# Mutating a nanobody against a bacterial MbtH-like protein

Target, a bacterial MbtH-like domain-containing protein: MSWDHPDTHFHVVRNEEGQYSIWPDYKTVPAGWESTGFQGGRDECLAHIDTVWTDMRPLSLQRALAGA

Starting nanobody: QVQLQESGGGLVQAGGSLRLSCAASGGTSSVIIMAWFRQAPGKAREFAAGIKTISGSTDYEDSVKGRFTISRDNAKNTMYLQMNSLKPEDTAVYYCAAKDAERPEGATTYERGYYWGKGTQVTVSS

Folding the sequences together gives this model.
């Protein structure tokens, strides 16, 4: 399931470029991402990201955060 | 996977206008930002304009402020870039980009950046 399931619990994660994503709490956070500590349902996490991601410019388009 | 399809590029005289479109498909409910980037000959790709999908907040590169307007039709998952008062310096390939907040397990490209369209050429003659 279950990213689309209304009961799935997520946390907001962030990478080195200040980009944000959601991640289900039952999965290991991927390399290059860290939990921000915000948790909730899918729509709550998406709304939180909309609030906290204030600069949309990626700091580097050519630099992959996992070592490209 | 998000798929992006640009249209609306072409040749235009300085001072003229163009409107670019970018249609997003392929499970777009968690796309949180859509943006336009551009790459002029011999230069690095640069951010031009972006829009948040929930709030509708916009951000622009200084060189295009007041001339370019980004907008979005939520029902169609389509983003537009209205480009007015075009200058020869605006000549570039314009790329649609989307940031999806969800990630497939193990997808590294998705987790590191944006999904990208193929680009559409804009040429502004003097």
């Amino acid at each position: 399931m279950s990213w689309d399931h209304p009961d799935t619990h997520f946390h907001v994660v962030r990478n080195e470029e200040g980009q944000y994503s959601i991640w289900p709490d039952y999965k290991t956070v991927p390399a290059g991402w860290e939990s921000t500590g915000f948790q909730g349902g899918r729509d709550e996490c998406l709304a939180h990201i909309d609030t906290v991601w204030t600069d949309m410019r990626p700091l580097s388009l050519q630099r992959a955060l996992a070592g490209a | 996977q998000v798929q992006l399809q640009e249209s609306g590029g072409g040749l235009v005289q300085a001072g003229g206008s163009l409107r670019l479109s970018c249609a997003a498909s392929g499970g777009t409910s968690s796309v949180i930002i859509m943006a336009w980037f551009r790459q002029a000959p011999g230069k690095a790709r640069e951010f031009a304009a972006g829009i948040k999908t929930i709030s509708g907040s916009t951000d622009y590169e200084d060189s295009v402020k007041g001339r370019f307007t980004i907008s979005r039709d939520n029902a169609k998952n389509t983003m537009y870039l209205q480009m007015n008062s075009l200058k020869p310096e605006d000549t570039a390939v314009y790329y649609c980009a989307a940031k999806d907040a969800e990630r497939p397990e193990g997808a590294t490209t998705y987790e590191r950046g944006y999904y990208w369209g193929k680009g559409t050429q804009v040429t502004v003659s003097s």

Residues are numbered sequentially along each chain, without an antibody numbering scheme. In the starting model, the nanobody's CDR1 and CDR2 lay against the target helix bearing R42, L46 and D50 and the following loop, which carries W53, M56 and R57. CDR3 reached a target strand at I22.

All structures and binding outcomes here were computational estimates, and none was measured. Each variant was made from, and compared with, the best design so far, called the parent. Mutations are always in the nanobody.

## Variant 1

With I33->R, K99->Y and T108->P, predicted affinity rose. In CDR3, K99 had only rested on target W53. Tyrosine kept that contact, packed against target Q19 and Y20, and hydrogen-bonded to the Y20 backbone and S21. In CDR1, I33 had packed on target W53 and M56, while arginine stayed on W53 and donated hydrogen bonds to the W53 and D55 backbone. Position 108 had no steady contact before or after. The added polar anchoring probably helped, and all three mutations were carried forward.

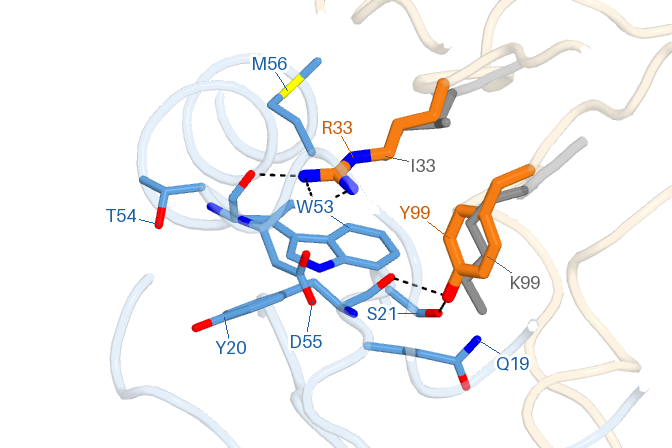
K99->Y and I33->R near target Q19, Y20, S21, W53 and D55, with old side chains gray, new ones orange and target residues blue. These views use one predicted model apiece and draw its polar contacts as dashes; the text follows the consensus of the predictions, so the two can differ.

## Variant 2

G50->I and Y114->W together improved predicted binding. Glycine in CDR2 had hardly reached target M56, whereas isoleucine packed against M56 and P58. In CDR3, tryptophan kept the tyrosine's contact with target L61 and extended to P58. Both mutations plausibly gave this hydrophobic patch fuller cover, and the variant became the parent.

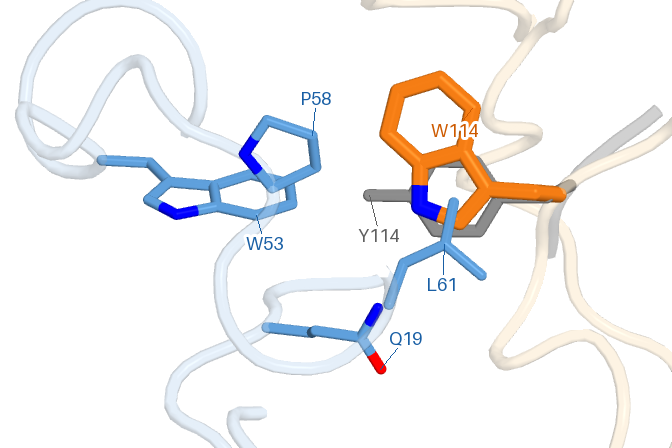
Y114->W with target Q19, W53, P58 and L61.

## Variant 3

The combination of T58->V, D59->Y and Y99->K underperformed badly in silico. Back as lysine, position 99 held only target W53 and gave up Q19, Y20 and S21. Tyrosine at 59 packed on target M56 and R57 but could not replace the aspartate's salt bridge to R57. Position 58 remained peripheral. Either polar loss could have contributed.

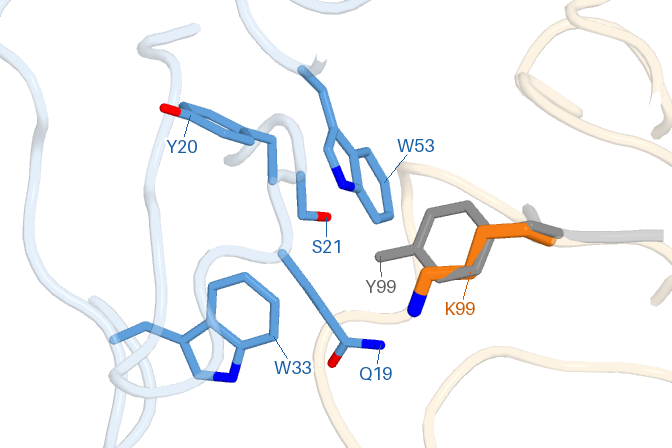
Y99->K with target Q19, Y20, S21 and W53.

## Variant 4

With S29->E and Y99->V, predicted affinity fell sharply. Valine still touched target W53 but lost the tyrosine's packing and hydrogen bonds along the strand, presumably for lack of reach and a hydroxyl. In CDR1, glutamate gave up the serine's hydrogen bond to target R42 and formed no salt bridge in its place.

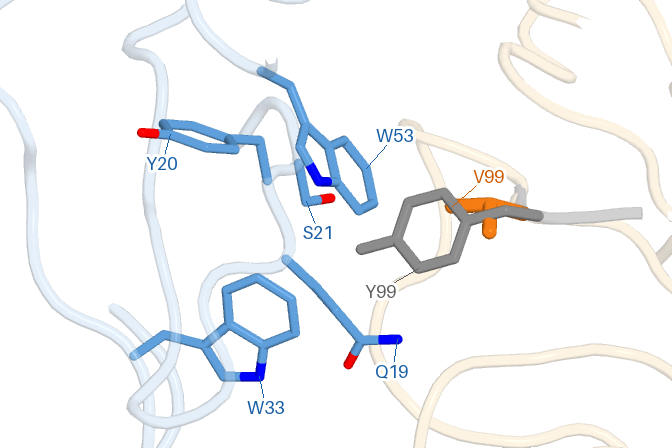
Y99->V with target Q19, Y20, S21 and W53.

## Variant 5

Mutating A101->L, E102->S and R103->F in CDR3 greatly reduced predicted binding. Leucine gained packing on target S21, I22 and L46, but the alanine's backbone pairing with I22 gave way to a bond with S21. Serine lost the glutamate's salt bridge to target R42, and phenylalanine lost the arginine's hydrogen bond to Q19 and packing on W33. The added hydrophobic contact seemingly could not make up for these interactions.

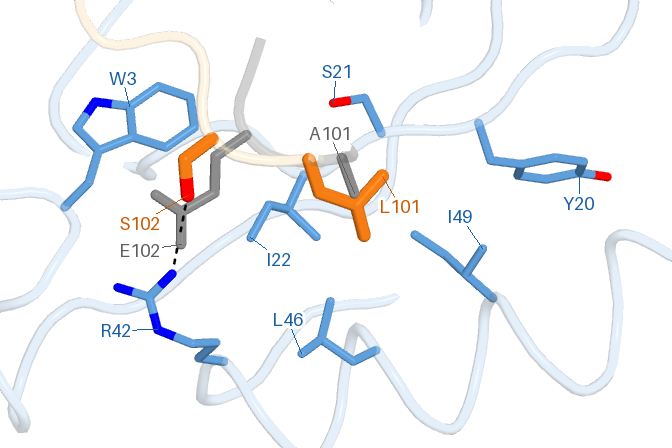
A101->L and E102->S with target W3, S21, I22, R42 and L46.

## Variant 6

S57->T and Y110->I left predicted binding essentially unchanged. Threonine in CDR2 packed on target M56 as serine had. In CDR3, Y110 had made no steady contact, and isoleucine only grazed target A64. The parent was retained.

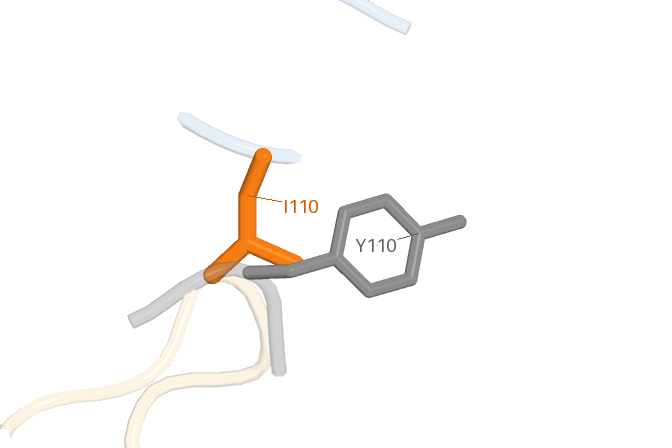
Y110->I, with no target residue close enough to be drawn.

## Variant 7

S29->T with Y99->L was expected to reduce affinity substantially. Leucine preserved packing on target W53 but none of the tyrosine's contacts with Q19, Y20 or S21, suggesting that hydrophobic bulk was insufficient here. Threonine, despite its hydroxyl, also lost the serine's hydrogen bond to target R42.

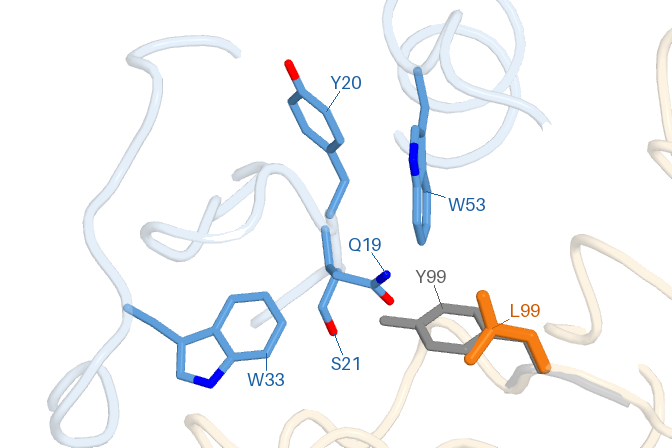
Y99->L with target Q19, Y20, S21 and W53.

## Variant 8

Predicted affinity dropped steeply with S30->Y and Y99->S. In CDR1, S30 had packed on target L46, while tyrosine reached W3, I22 and R42 and hydrogen-bonded to D4 and the W3 backbone. Serine at 99, however, lost the strand contacts and scarcely met target W53. Nanobody R33 also lost its bond to the W53 backbone. Contacts gained near the target's N-terminus apparently did not offset these central losses.

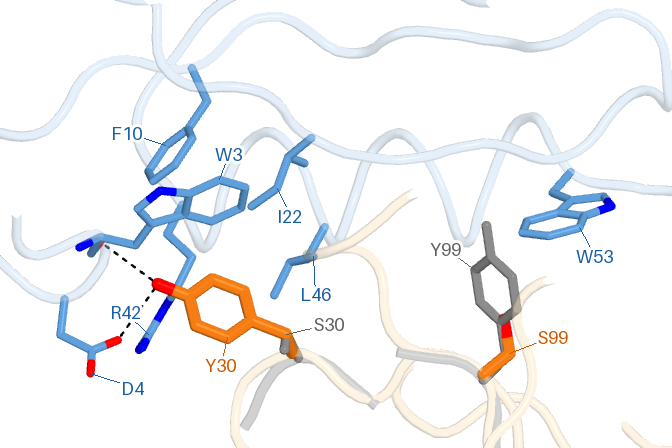
S30->Y and Y99->S with target W3, D4, I22, R42, L46 and W53.

## Variant 9

The variant carrying I32->V, G106->L and Y110->I outperformed the parent in silico. Neither CDR3 position had previously made steady contact. Now L106 packed among target S21, W23, P30 and W33, with a backbone hydrogen bond to W33. I110 lay against target E17, Q19, S60 and L61, its backbone bonding to Q19. In CDR1, valine loosened the isoleucine's packing on target L46, I49 and W53.

Because I110 had done little in variant 6, leucine may have seated the loop so that both could engage, though no mutation was tested alone. This became the parent.

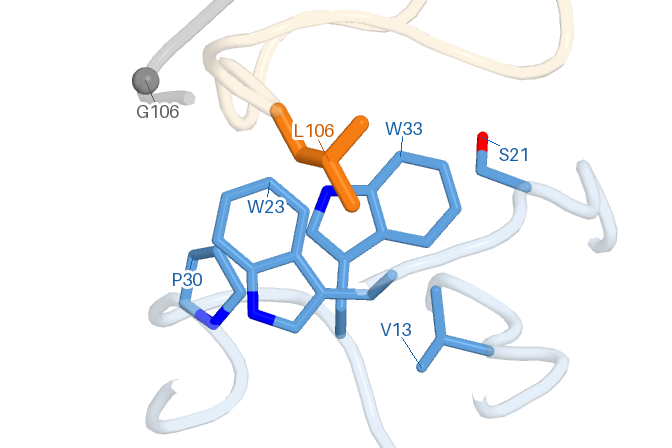
G106->L with target V13, S21, W23, P30 and W33, the old nanobody laid onto the new pose.

## Variant 10

Three reversions, R33->I, I50->G and L106->G, lowered predicted affinity greatly. Isoleucine at 33 packed on target W53 and M56 but lacked the arginine's hydrogen bonds to that loop's backbone. The glycines gave up packing on target M56 and P58 at position 50, and on S21, W23, P30 and W33 at position 106. These simultaneous losses probably all mattered, but their shares could not be separated.

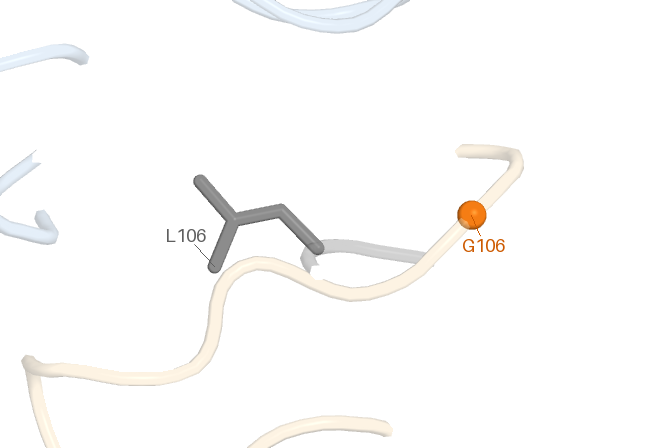
L106->G, with the old nanobody laid onto the new pose and no target residue close enough to be drawn.

## Variant 11

With S29->Q and A107->S, predicted affinity held about level. Glutamine lost the serine's hydrogen bond to target R42. Position 107, previously just brushing target W33, took over the backbone bond to it from nanobody L106. The parent stayed, and the apparently dispensable S29 bond pointed to Y99 as the likelier cause in variants 4 and 7.

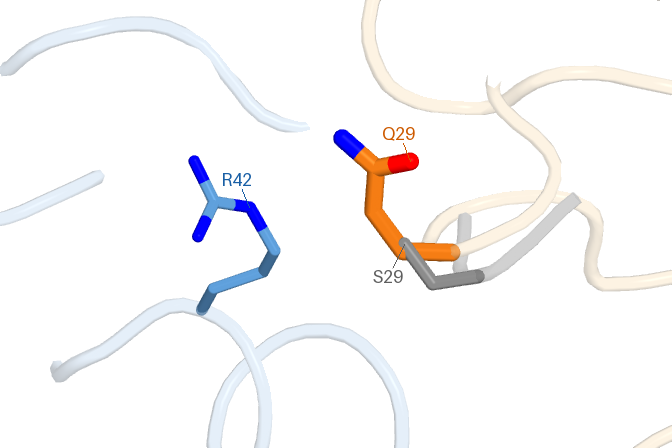
S29->Q with target R42.

## Variant 12

S29->A, R33->Y and Y99->R markedly reduced predicted binding. Arginine at 99 reproduced the hydrogen bonds to target Y20 and S21 and stayed on W53, but lacked the ring's packing on Q19 and Y20. Tyrosine at 33 kept the backbone bond to target W53 while losing those to D55 and M56, and alanine lost the bond to R42. Hydrogen bonds alone may therefore be insufficient at 99, although the change at 33 confounded that reading.

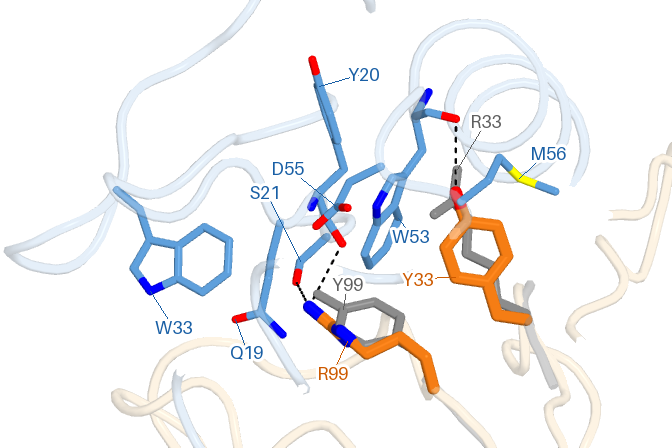
Y99->R and R33->Y with target Q19, Y20, S21, W53, D55 and M56.

## Variant 13

The pair L106->I and I110->G underperformed in silico. Isoleucine made only glancing contact with target W33, where leucine had also reached S21, W23 and P30. Branching nearer the backbone may have spoiled the fit. Glycine at 110 abandoned target E17, Q19, S60 and L61, so both sites of CDR3 packing were weakened together.

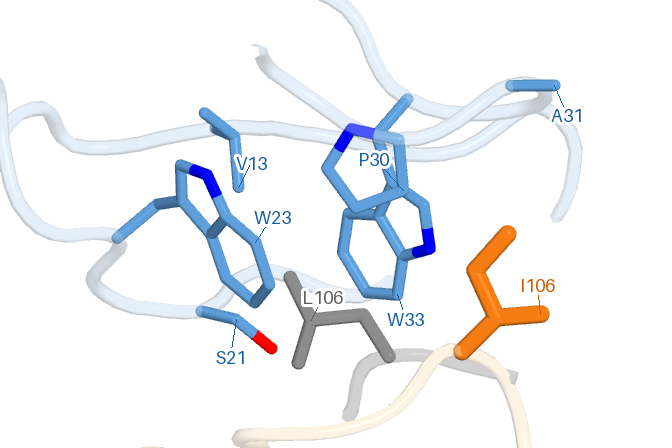
L106->I with target S21, W23, P30 and W33.

## Variant 14

S57->T combined with R112->E was expected to enhance affinity. Threonine packed on target M56, which serine only skimmed in this parent. In CDR3, R112 had barely reached target Q19, and glutamate made no steady contact. Nanobody R103 gained a hydrogen bond to target S21, while L106 lost its backbone bond to W33. These small shifts did not clearly explain the gain, particularly as S57->T had appeared in the neutral variant 6. Both mutations were carried forward.

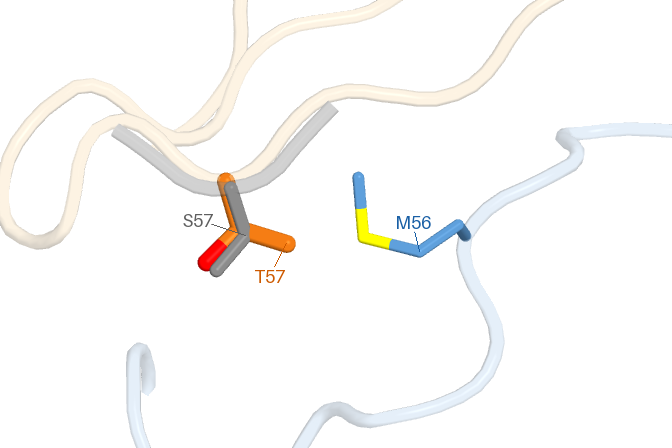
S57->T with target M56.

## Variant 15

With S29->I, Y99->N and L106->F, predicted affinity fell a long way. Asparagine, though polar, held only target W53 and lost the tyrosine's strand contacts. Phenylalanine made no steady contact where leucine had packed among target S21, W23, P30 and W33, perhaps because its rigid ring did not fit. Position 29 was marginal before and after.

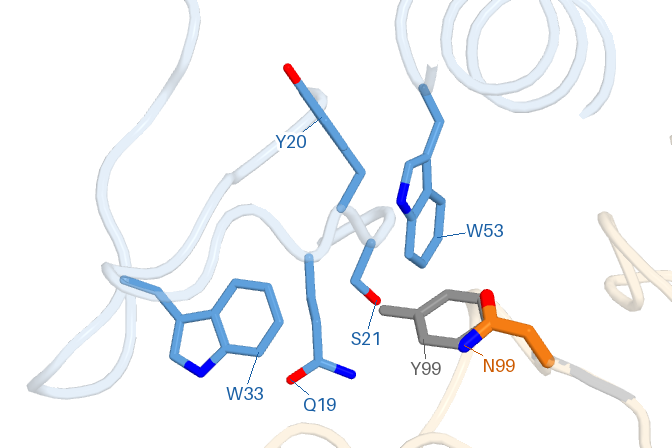
Y99->N with target Q19, Y20, S21 and W53.

## Variant 16

Predicted binding was much reduced by S30->R, T57->I and Y99->V. Valine again kept target W53 while losing Q19, Y20 and S21. Arginine at 30 exchanged packing on target L46 for a probably repulsive approach to R42, and isoleucine at 57 loosened the contact with target M56. Each mutation had a plausible cost.

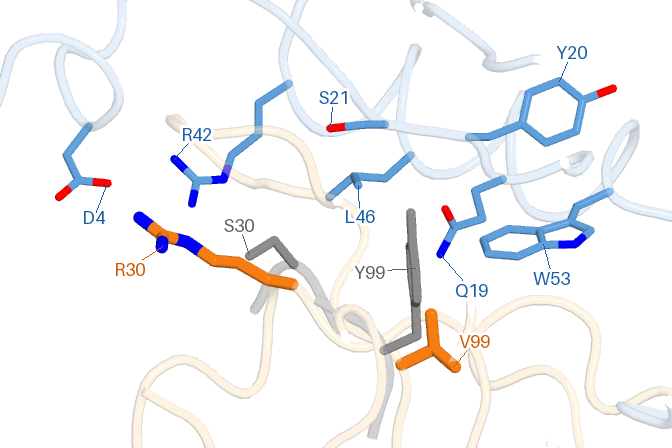
Y99->V and S30->R with target Q19, Y20, S21, R42, L46 and W53.

## Variant 17

I54->T, P108->K and W114->G together underperformed severely in silico. The complex could not be modelled reliably, so the new contacts were unknown. In the parent, I54 in CDR2 had packed on target L46 and D50, with a backbone bond to D50, and W114 had covered L61. P108 had been peripheral. Removing hydrophobic support from both helices was a possible cause.

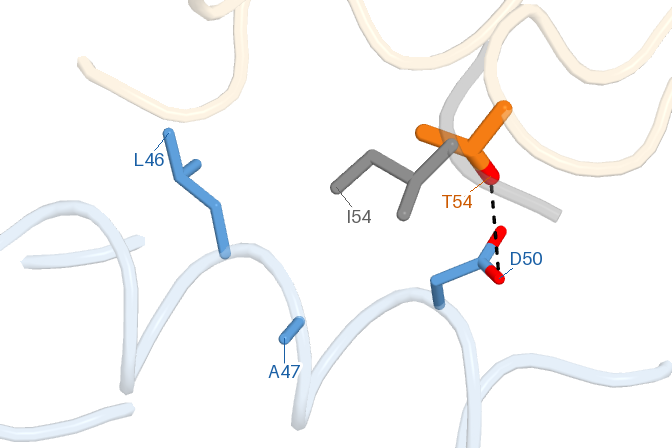
I54->T with target L46, A47 and D50.

## Variant 18

With R33->Y and R103->V, predicted affinity declined steeply. Tyrosine retained packing on target W53 and M56 and the bond to the W53 backbone, but lost the bond to D55. A single hydroxyl probably could not span the loop's carbonyls as a guanidinium group can. Valine at 103 also forfeited the hydrogen bond to target S21, so neither arginine could be singled out.

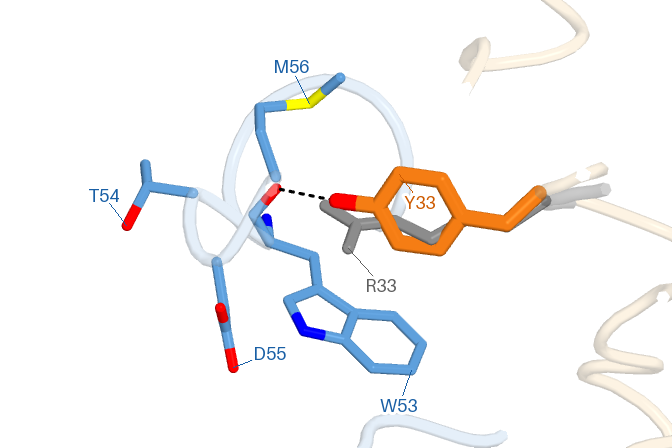
R33->Y with target W53, T54, D55 and M56.

## Variant 19

Y99->R, L106->F and I110->E were expected to reduce affinity greatly. Arginine again made the tyrosine's hydrogen bonds without its packing on target Q19 and Y20, and phenylalanine again left the leucine's site around W23 and W33. Glutamate at 110 gained hydrogen bonds to target E17, S60 and L61, but lost the isoleucine's packing on A64 and brought negative charge beside E17. The new bonds apparently did not compensate.

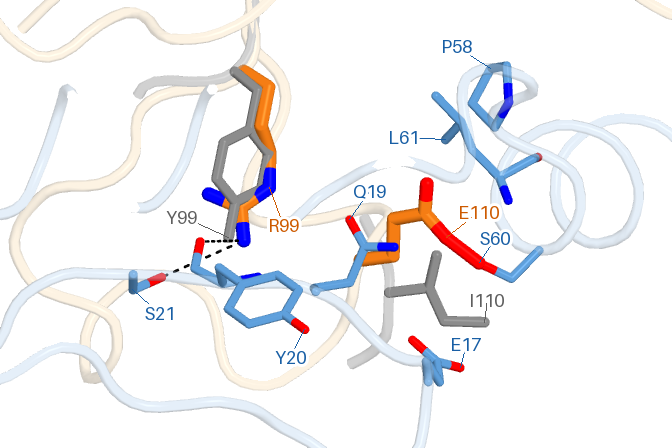
I110->E and Y99->R with target E17, Q19, Y20, S21, S60 and L61.

## The final design and what the predictions favor

Variant 14 was the best overall, with a confidently modelled interface and much higher predicted affinity than the start. It carried I32->V, I33->R, G50->I, S57->T, K99->Y, G106->L, T108->P, Y110->I, R112->E and Y114->W.

Final nanobody: QVQLQESGGGLVQAGGSLRLSCAASGGTSSVVRMAWFRQAPGKAREFAAIIKTISGTTDYEDSVKGRFTISRDNAKNTMYLQMNSLKPEDTAVYYCAAYDAERPELAPTIEEGWYWGKGTQVTVSS

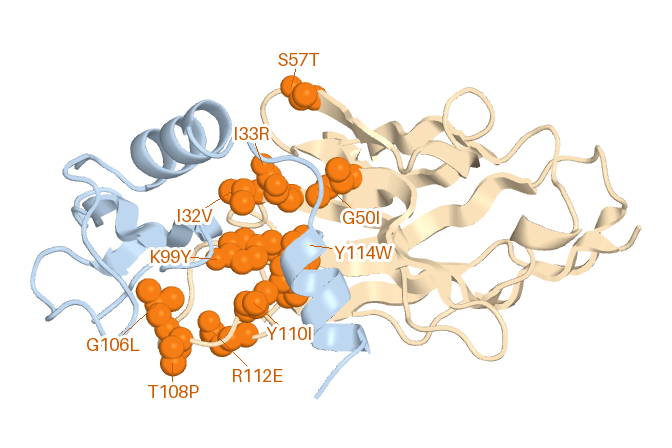
The final complex, with the target pale blue, the nanobody pale orange and side chains that differ from the start as orange spheres.

The predictions most consistently favored tyrosine at nanobody position 99, joining target W53 to the Q19–S21 strand through both ring packing and hydrogen bonds. Every variant that replaced it fared far worse in silico, although each carried other mutations. Arginine was preferred at 33, apparently as a donor to the backbone of target W53 and D55.

Around this core, the models favored fitted hydrophobic side chains: leucine at 106 against target W23, P30 and W33, isoleucine at 110 near S60 and L61, isoleucine at 50 over M56 and P58, isoleucine at 54 on L46, and tryptophan at 114 on L61. They also favored keeping the backbone pairing of nanobody A101 with target I22, and acidic residues at 102 and 59 opposite target R42 and R57. Position 29 appeared tolerant.

The predictions argued against glycine at the packing positions, isoleucine or phenylalanine at 106, and probably like charges beside target R42 or E17. Extra contacts elsewhere never rescued predicted binding once the tyrosine at 99 was gone.